# Tuning a nanobody against mercuric reductase

The starting design is a nanobody modelled against the helical face of a mercuric reductase sequence from Bacillota, possibly one domain of the enzyme.

Target: MKVTLKIEGMACGMCEAHVCETIRKAVPDAKKVKASKRKGTATFVTDQSLSKDELAKAIEETGYTCTGMDVD

Starting nanobody: QVQLQESGGGLVQAGSSLRLACAATGSDSPPDFMGWYRQAPGKQRGMVAIIAVEGNEYYADSVKGRFTISRDNAKNTVYLQMNSLKPEDTATYYCHAVTFRREGGYIGASAYWGQGTQVTVSS

Folding the sequences together gives this model.
Amino acid sequence: MKVTLKIEGMACGMCEAHVCETIRKAVPDAKKVKASKRKGTATFVTDQSLSKDELAKAIEETGYTCTGMDVD
Amino acid sequence: QVQLQESGGGLVQAGSSLRLACAATGSDSPPDFMGWYRQAPGKQRGMVAIIAVEGNEYYADSVKGRFTISRDNAKNTVYLQMNSLKPEDTATYYCHAVTFRREGGYIGASAYWGQGTQVTVSS
């Protein structure tokens, strides 16, 4: 399944990479992890069932704001 | 519970260097992320530099090339070498650590903050 996060606070060039590492730590099976500060999004693919609230909180504890999550 | 103790702040002239240190206690394993945020009066707290337990480094654009983050995982300590300091670097610098709990497939993260250390750079 494909997950799309809406993320605010990626204010720097390396913030995209930091968000990607945060996702990989939070979701160890995550694949195709990408983040775009221009779009304010991060995307990944996983076969795991996820808690939206727990993933959003993990993102926020690393210094960003998660304002939305869509799962396809 | 993780506790963070910061040291190394002070008042310096522009162009000088300072080295900050922050020790994490209360955990048997190194935090997944450690690093530094700063806050000047009237501004929001912003990322300065973060280092992962695996060694990946992340810098704010305004400090890249001047600041170097490093960590000693055996001592659970993070360091920030701040070179070529500018008056714009004046802020309270806060140590930050994040740990991830990975039990039974559930995701949990906890963030920890230091009390802050003042860095003042005069022209």

Numbering is sequential along each chain, not an antibody scheme. All structures and mutation effects here are inferred from computer predictions, not measured.

The binder's CDR2 lies along one target helix, with Y58 against target M14, A17, H18 and E21. In CDR1, F33 reaches from that helix to target T62, and D32 forms a salt bridge with target K25. CDR3 covers target A26, A58, E61 and T62, while the framework touches both ends of the site.

Each variant is compared with the parent, the best design so far. Its mutations carry forward only if it becomes the new parent.

## A to W at position 109

Q: The binder's A109, in CDR3, rests against target A58 and E61. Would the binder bind better or worse with tryptophan here?

A: Worse, the model predicts. W109 adds contact with target K57 and hydrogen bonds to target E54, but binder F33 loses target T62, and binder N56 loses target E21. The large ring may shift the rest of the interface.

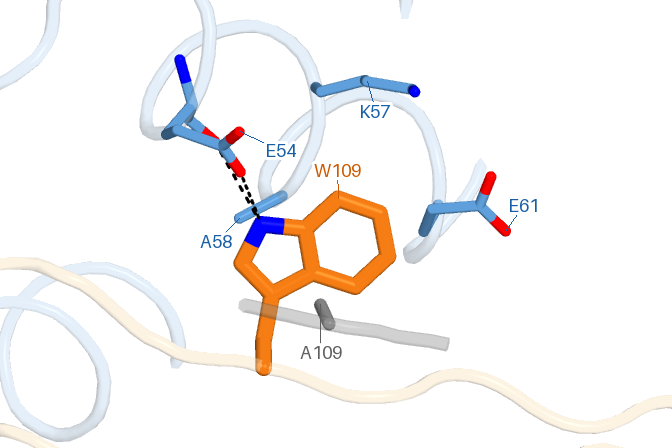
A to W at position 109 near target E54, K57, A58 and E61, with the old side chain gray, the new one orange and target residues blue. Here and below, any dashes link polar atoms that lie close in one sampled model; the discussion ignores those that don't recur across predictions.

## A to Y at position 111

Q: Further along CDR3, A111 touches target E61. If it became tyrosine, would you call the result a stronger or weaker binder?

A: Weaker, as modelled. Y111 reaches target K57 and hydrogen-bonds to the backbone of target A58, while binder F33 and H96 lose target T62. Its bulk probably disturbs the neighboring fit.

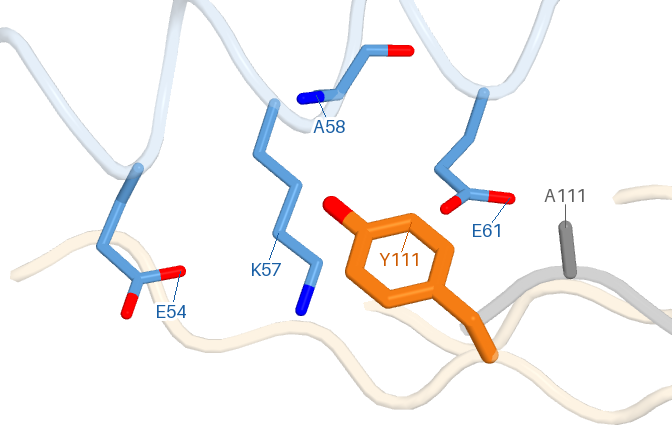
A to Y at position 111, with target K57, A58 and E61.

## F to Y at position 100, A to N at position 111

Q: In CDR3, F100 lies against target K25, A26 and T62, and A111 against target E61. Predict the direction in which tyrosine and asparagine, respectively, shift affinity.

A: Downward; predicted affinity drops. Y100 hydrogen-bonds to the backbone of target A58, and N111 to target E61, but binder I50 loses target H18, among other losses. The new bonds apparently fail to compensate, and neither mutation can be blamed alone.

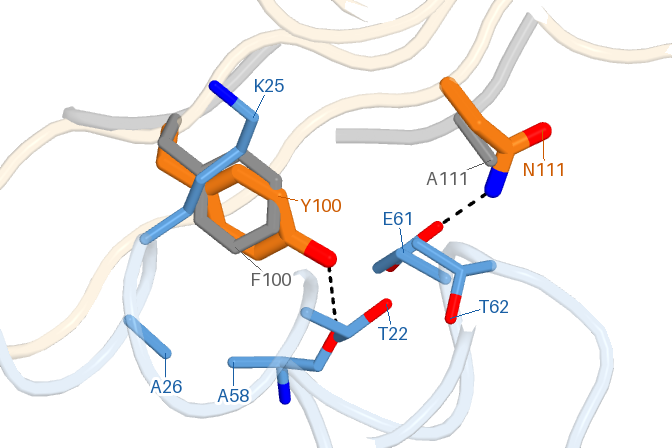
F to Y at position 100 and A to N at position 111, with target K25, A58, E61 and T62.

## F to Q at position 33

Q: CDR1's F33 contacts target H18, E21, T22, K25 and T62. Is a glutamine variant likely to gain or lose affinity?

A: It is predicted to lose a great deal, and the model cannot place it reliably. A flexible, polar side chain probably cannot replace a flat ring that fills the space between two helices.

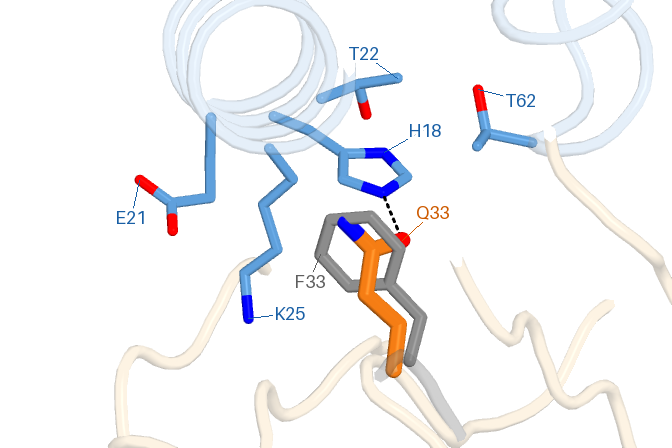
F to Q at position 33, with target H18, E21, T22, K25 and T62.

## A to S at position 52

Q: A52, in CDR2, only grazes target E21 and K25. How does binding shift, if at all, with serine?

A: Predicted binding shifts upward, and this variant becomes the parent. S52 hydrogen-bonds to target E21, though binder K64 loses target M14. Serine likely works because it offers the carboxylate a hydrogen-bond donor while adding very little volume.

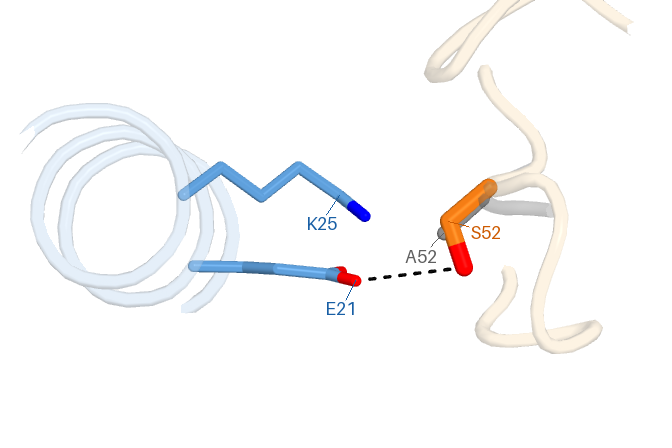
A to S at position 52, with target E21 and K25.

## R to I at position 102

Q: In this parent, CDR3's R102 leans on target P28. Would the nanobody be expected to bind better or worse after a change to isoleucine?

A: Worse, by the prediction. I102 makes no lasting target contact, and binder F100 loses target T62. The shorter, branched side chain may lack the reach to support this edge of the interface.

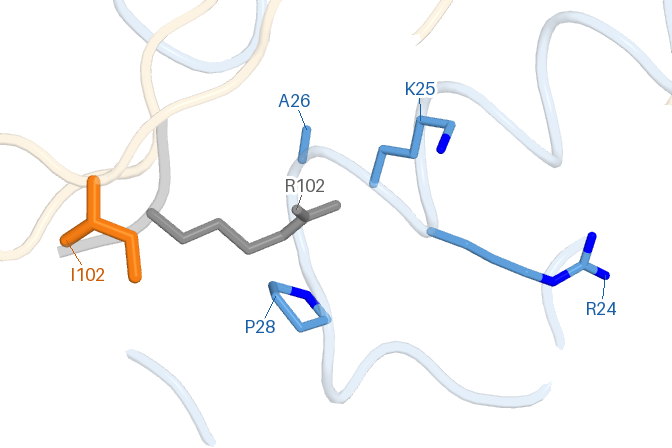
R to I at position 102, with target K25, A26 and P28.

## F to D at position 100

Q: Binder F100 still covers target K25, A26 and T62. With aspartate there, would you expect a stronger or weaker binder?

A: Much weaker in the model, with no dependable binding arrangement. Despite the nearby lysine, this patch seems to need a nonpolar cover, and burying a charge is costly.

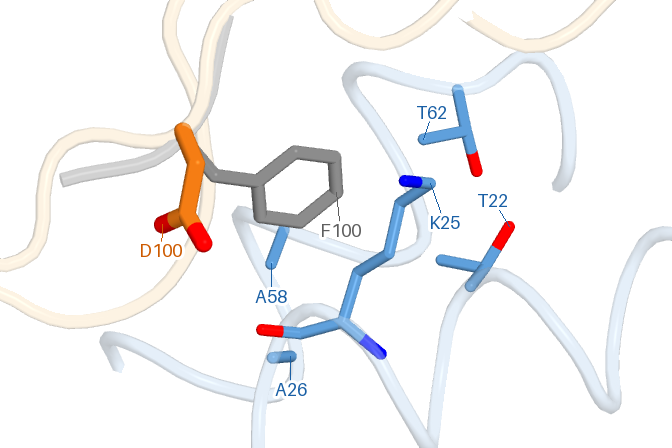
F to D at position 100, laid onto the parent's pose, with target K25, A26 and T62.

## S to L at position 52

Q: Binder S52 hydrogen-bonds to target E21. Which way does leucine move affinity?

A: Sharply downward, the model predicts, and no trustworthy complex emerges. Leucine cannot make the hydrogen bond, but neither could the original alanine, so crowding is the likelier problem.

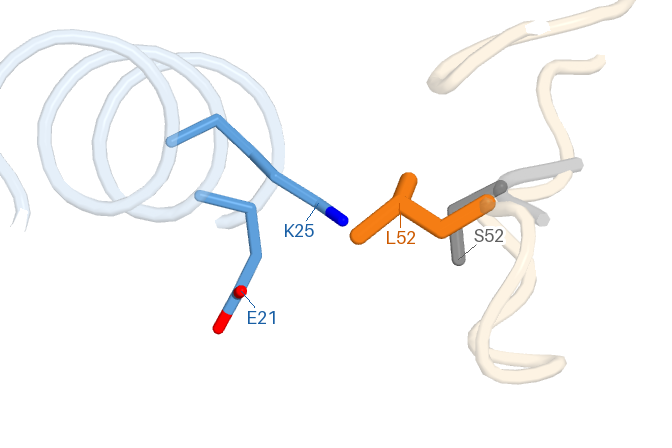
S to L at position 52, with target E21 and K25.

## V to G at position 53

Q: CDR2's V53 just brushes target K25. Is the glycine variant likely to gain or lose affinity?

A: It is expected to lose affinity. G53 has no consistent target contact, but losing so faint a touch explains little. Glycine may make the loop too flexible.

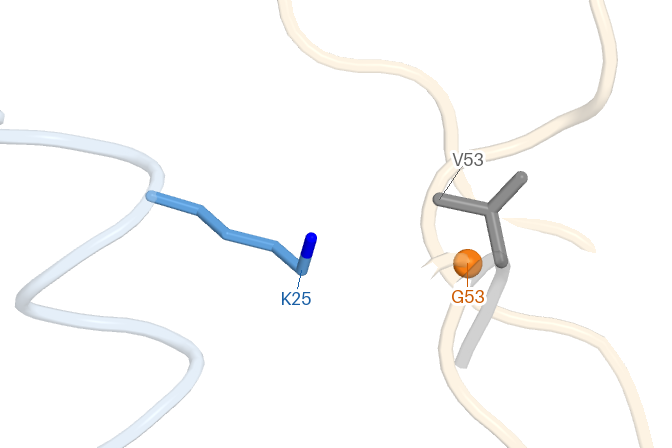
V to G at position 53, with target K25.

## F to W at position 100, A to L at position 109

Q: Binder F100 touches target K25, A26 and T62, while binder A109 touches target A58 and E61. How does binding shift with tryptophan and leucine, respectively?

A: Downward, as computed. W100 gains target T22 and A58, and L109 reaches target E54 and K57. However, binder positions 33, 96, 98 and 100 all lose target T62. Together, the larger side chains may pry the binder away from that threonine.

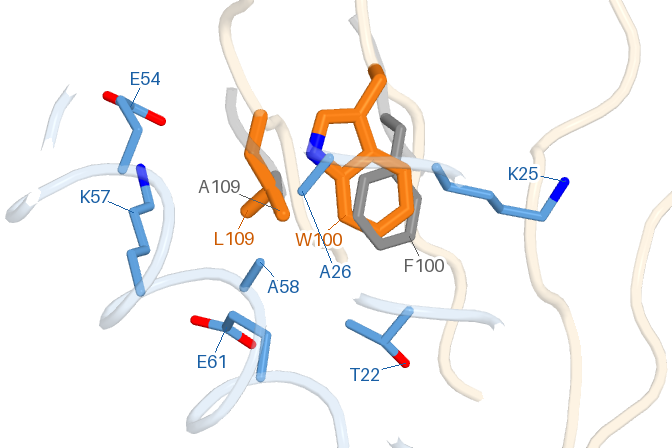
F to W at position 100 and A to L at position 109, with target T22, K25, K57 and A58.

## V to T at position 98, A to L at position 109

Q: In CDR3, V98 sits against target T62, and A109 against target A58 and E61. With threonine and leucine, respectively, would the variant be predicted to bind better or worse?

A: Far worse, the model suggests. L109 keeps alanine's partners, but T98 has no stable contact, and binder F33, H96 and F100 also lose target T62. Added polarity, added bulk or both may unsettle this nonpolar cluster.

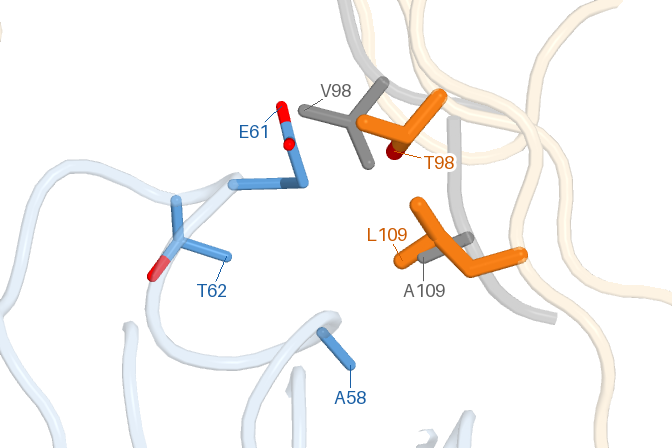
V to T at position 98 and A to L at position 109, with target A58, E61 and T62.

## S to D at position 52

Q: Binder S52 donates its hydrogen bond to target E21. Would aspartate give a stronger or weaker binder?

A: A much weaker one is predicted. D52 puts a negative charge beside target E21, and the repulsion seems to spread: binder N56 loses that glutamate, and binder D32 loses its salt bridge to target K25.

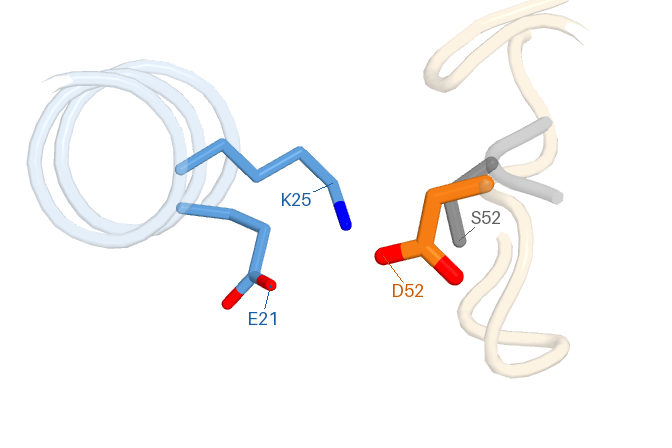
S to D at position 52, with target E21 and K25.

## Y to I at position 58

Q: CDR2's Y58 lies across target M14, A17, H18 and E21, hydrogen-bonding to the last. Predict the direction in which isoleucine shifts affinity.

A: Steeply downward in the prediction, with the binder's placement left uncertain. Isoleucine offers neither the broad ring nor the hydroxyl, and both probably help anchor CDR2.

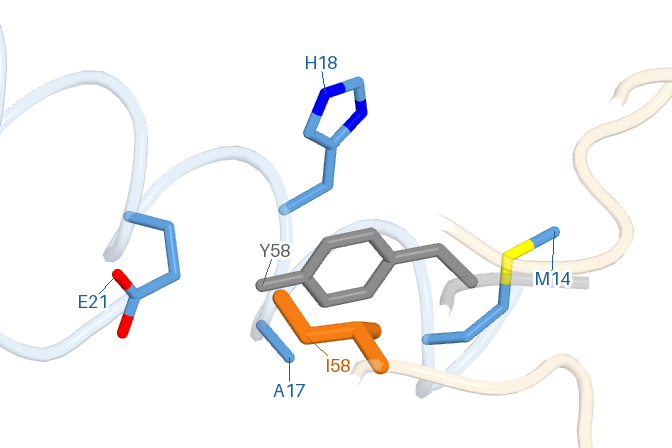
Y to I at position 58, with target M14, A17, H18 and E21.

## F to Q at position 33, alongside S52

Q: In the serine-bearing parent, binder F33 spans target H18, E21, T22, K25 and T62. Is glutamine likely to gain or lose affinity in this setting?

A: A large loss is again predicted. This time the model places the binder, with Q33 hydrogen-bonded to target H18, but binder N56 loses target E21. One polar bond appears a poor trade for the ring's broad coverage.

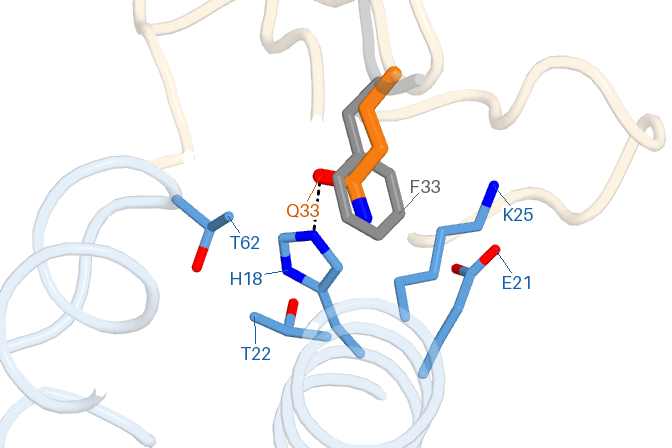
F to Q at position 33, with target H18, E21, K25 and T62.

## S to I at position 52, E to F at position 54

Q: In CDR2, S52 bonds to target E21, while E54 sits near that like charge and forms a salt bridge with target K25. How does binding shift with isoleucine and phenylalanine, respectively?

A: Predicted binding falls steeply, and no convincing complex forms. Two polar interactions give way to hydrophobic bulk. The earlier leucine result suggests position 52 could account for this, so the effect of F54 remains unknown.

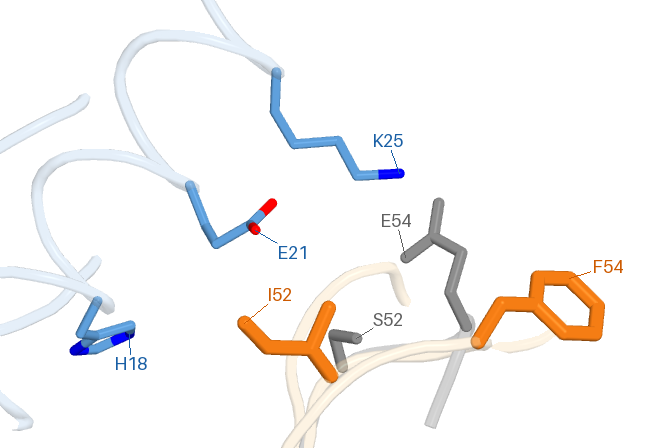
S to I at position 52 and E to F at position 54, with target H18, E21 and K25.

## I to V at position 107, A to S at position 111

Q: In CDR3, I107 touches target A26, and A111 touches target E61. Would you expect the nanobody to bind better or worse once these become valine and serine, respectively?

A: Better, the model predicts, and both enter the parent. V107 meets target A26 and P28, while S111 hydrogen-bonds to target E61 through both side chain and backbone. Binder H96 loses target T62. Compact side chains may fit more comfortably here, though the gain cannot be assigned to either alone.

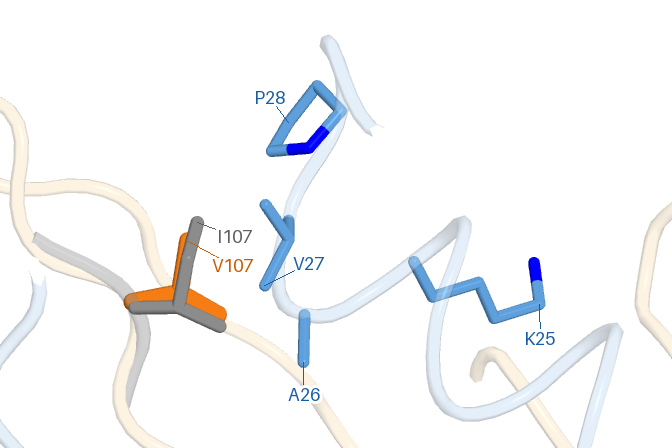
I to V at position 107, with target K25, A26, V27 and P28.

## G to R at position 108

Q: CDR3's G108 makes only glancing contact with target E54. Would you call the arginine variant a stronger or weaker binder?

A: Stronger, according to the model, so it becomes the parent. R108 lies against target E54 and forms a salt bridge with it, although binder R102 loses target P28. The long, positive side chain likely helps by pairing with a previously unused charge.

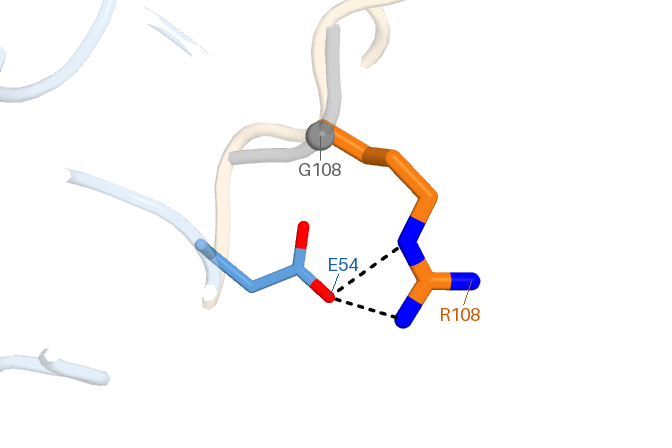
G to R at position 108, with target E54.

## What this target wants

The best design carries S52, V107, R108 and S111. It is predicted to bind far better than the start, with a confidently modelled interface.

Final nanobody: QVQLQESGGGLVQAGSSLRLACAATGSDSPPDFMGWYRQAPGKQRGMVAIISVEGNEYYADSVKGRFTISRDNAKNTVYLQMNSLKPEDTATYYCHAVTFRREGGYVRASSYWGQGTQVTVSS

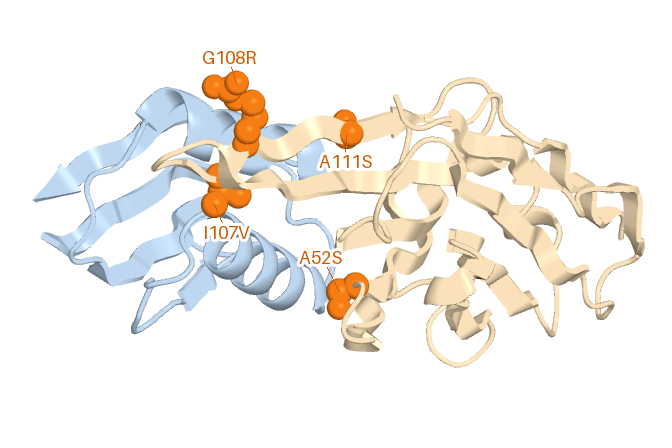
The final complex, with the target pale blue, the binder pale orange and side chains that differ from the start as orange spheres.

The predictions favor keeping the binder's aromatic core: F33 between the helices, Y58 along target M14 to E21, and F100 over target K25, A26 and T62. Binder V98 adds nonpolar contact with target T62, and binder V53 and R102 also appear worth keeping.

Around that core, the model favors partners for the target's glutamates: a small hydroxyl at binder position 52 for target E21, and a positive side chain at 108 for target E54. Serine at 111 serves target E61, though its benefit is seen only together with V107.

The predictions argue against replacing the core rings with non-aromatic residues, adding bulk or negative charge at binder position 52, and placing large side chains at 109 or 111. Extra local contacts appear to help little when they cost the binder its fit around target E21 and T62.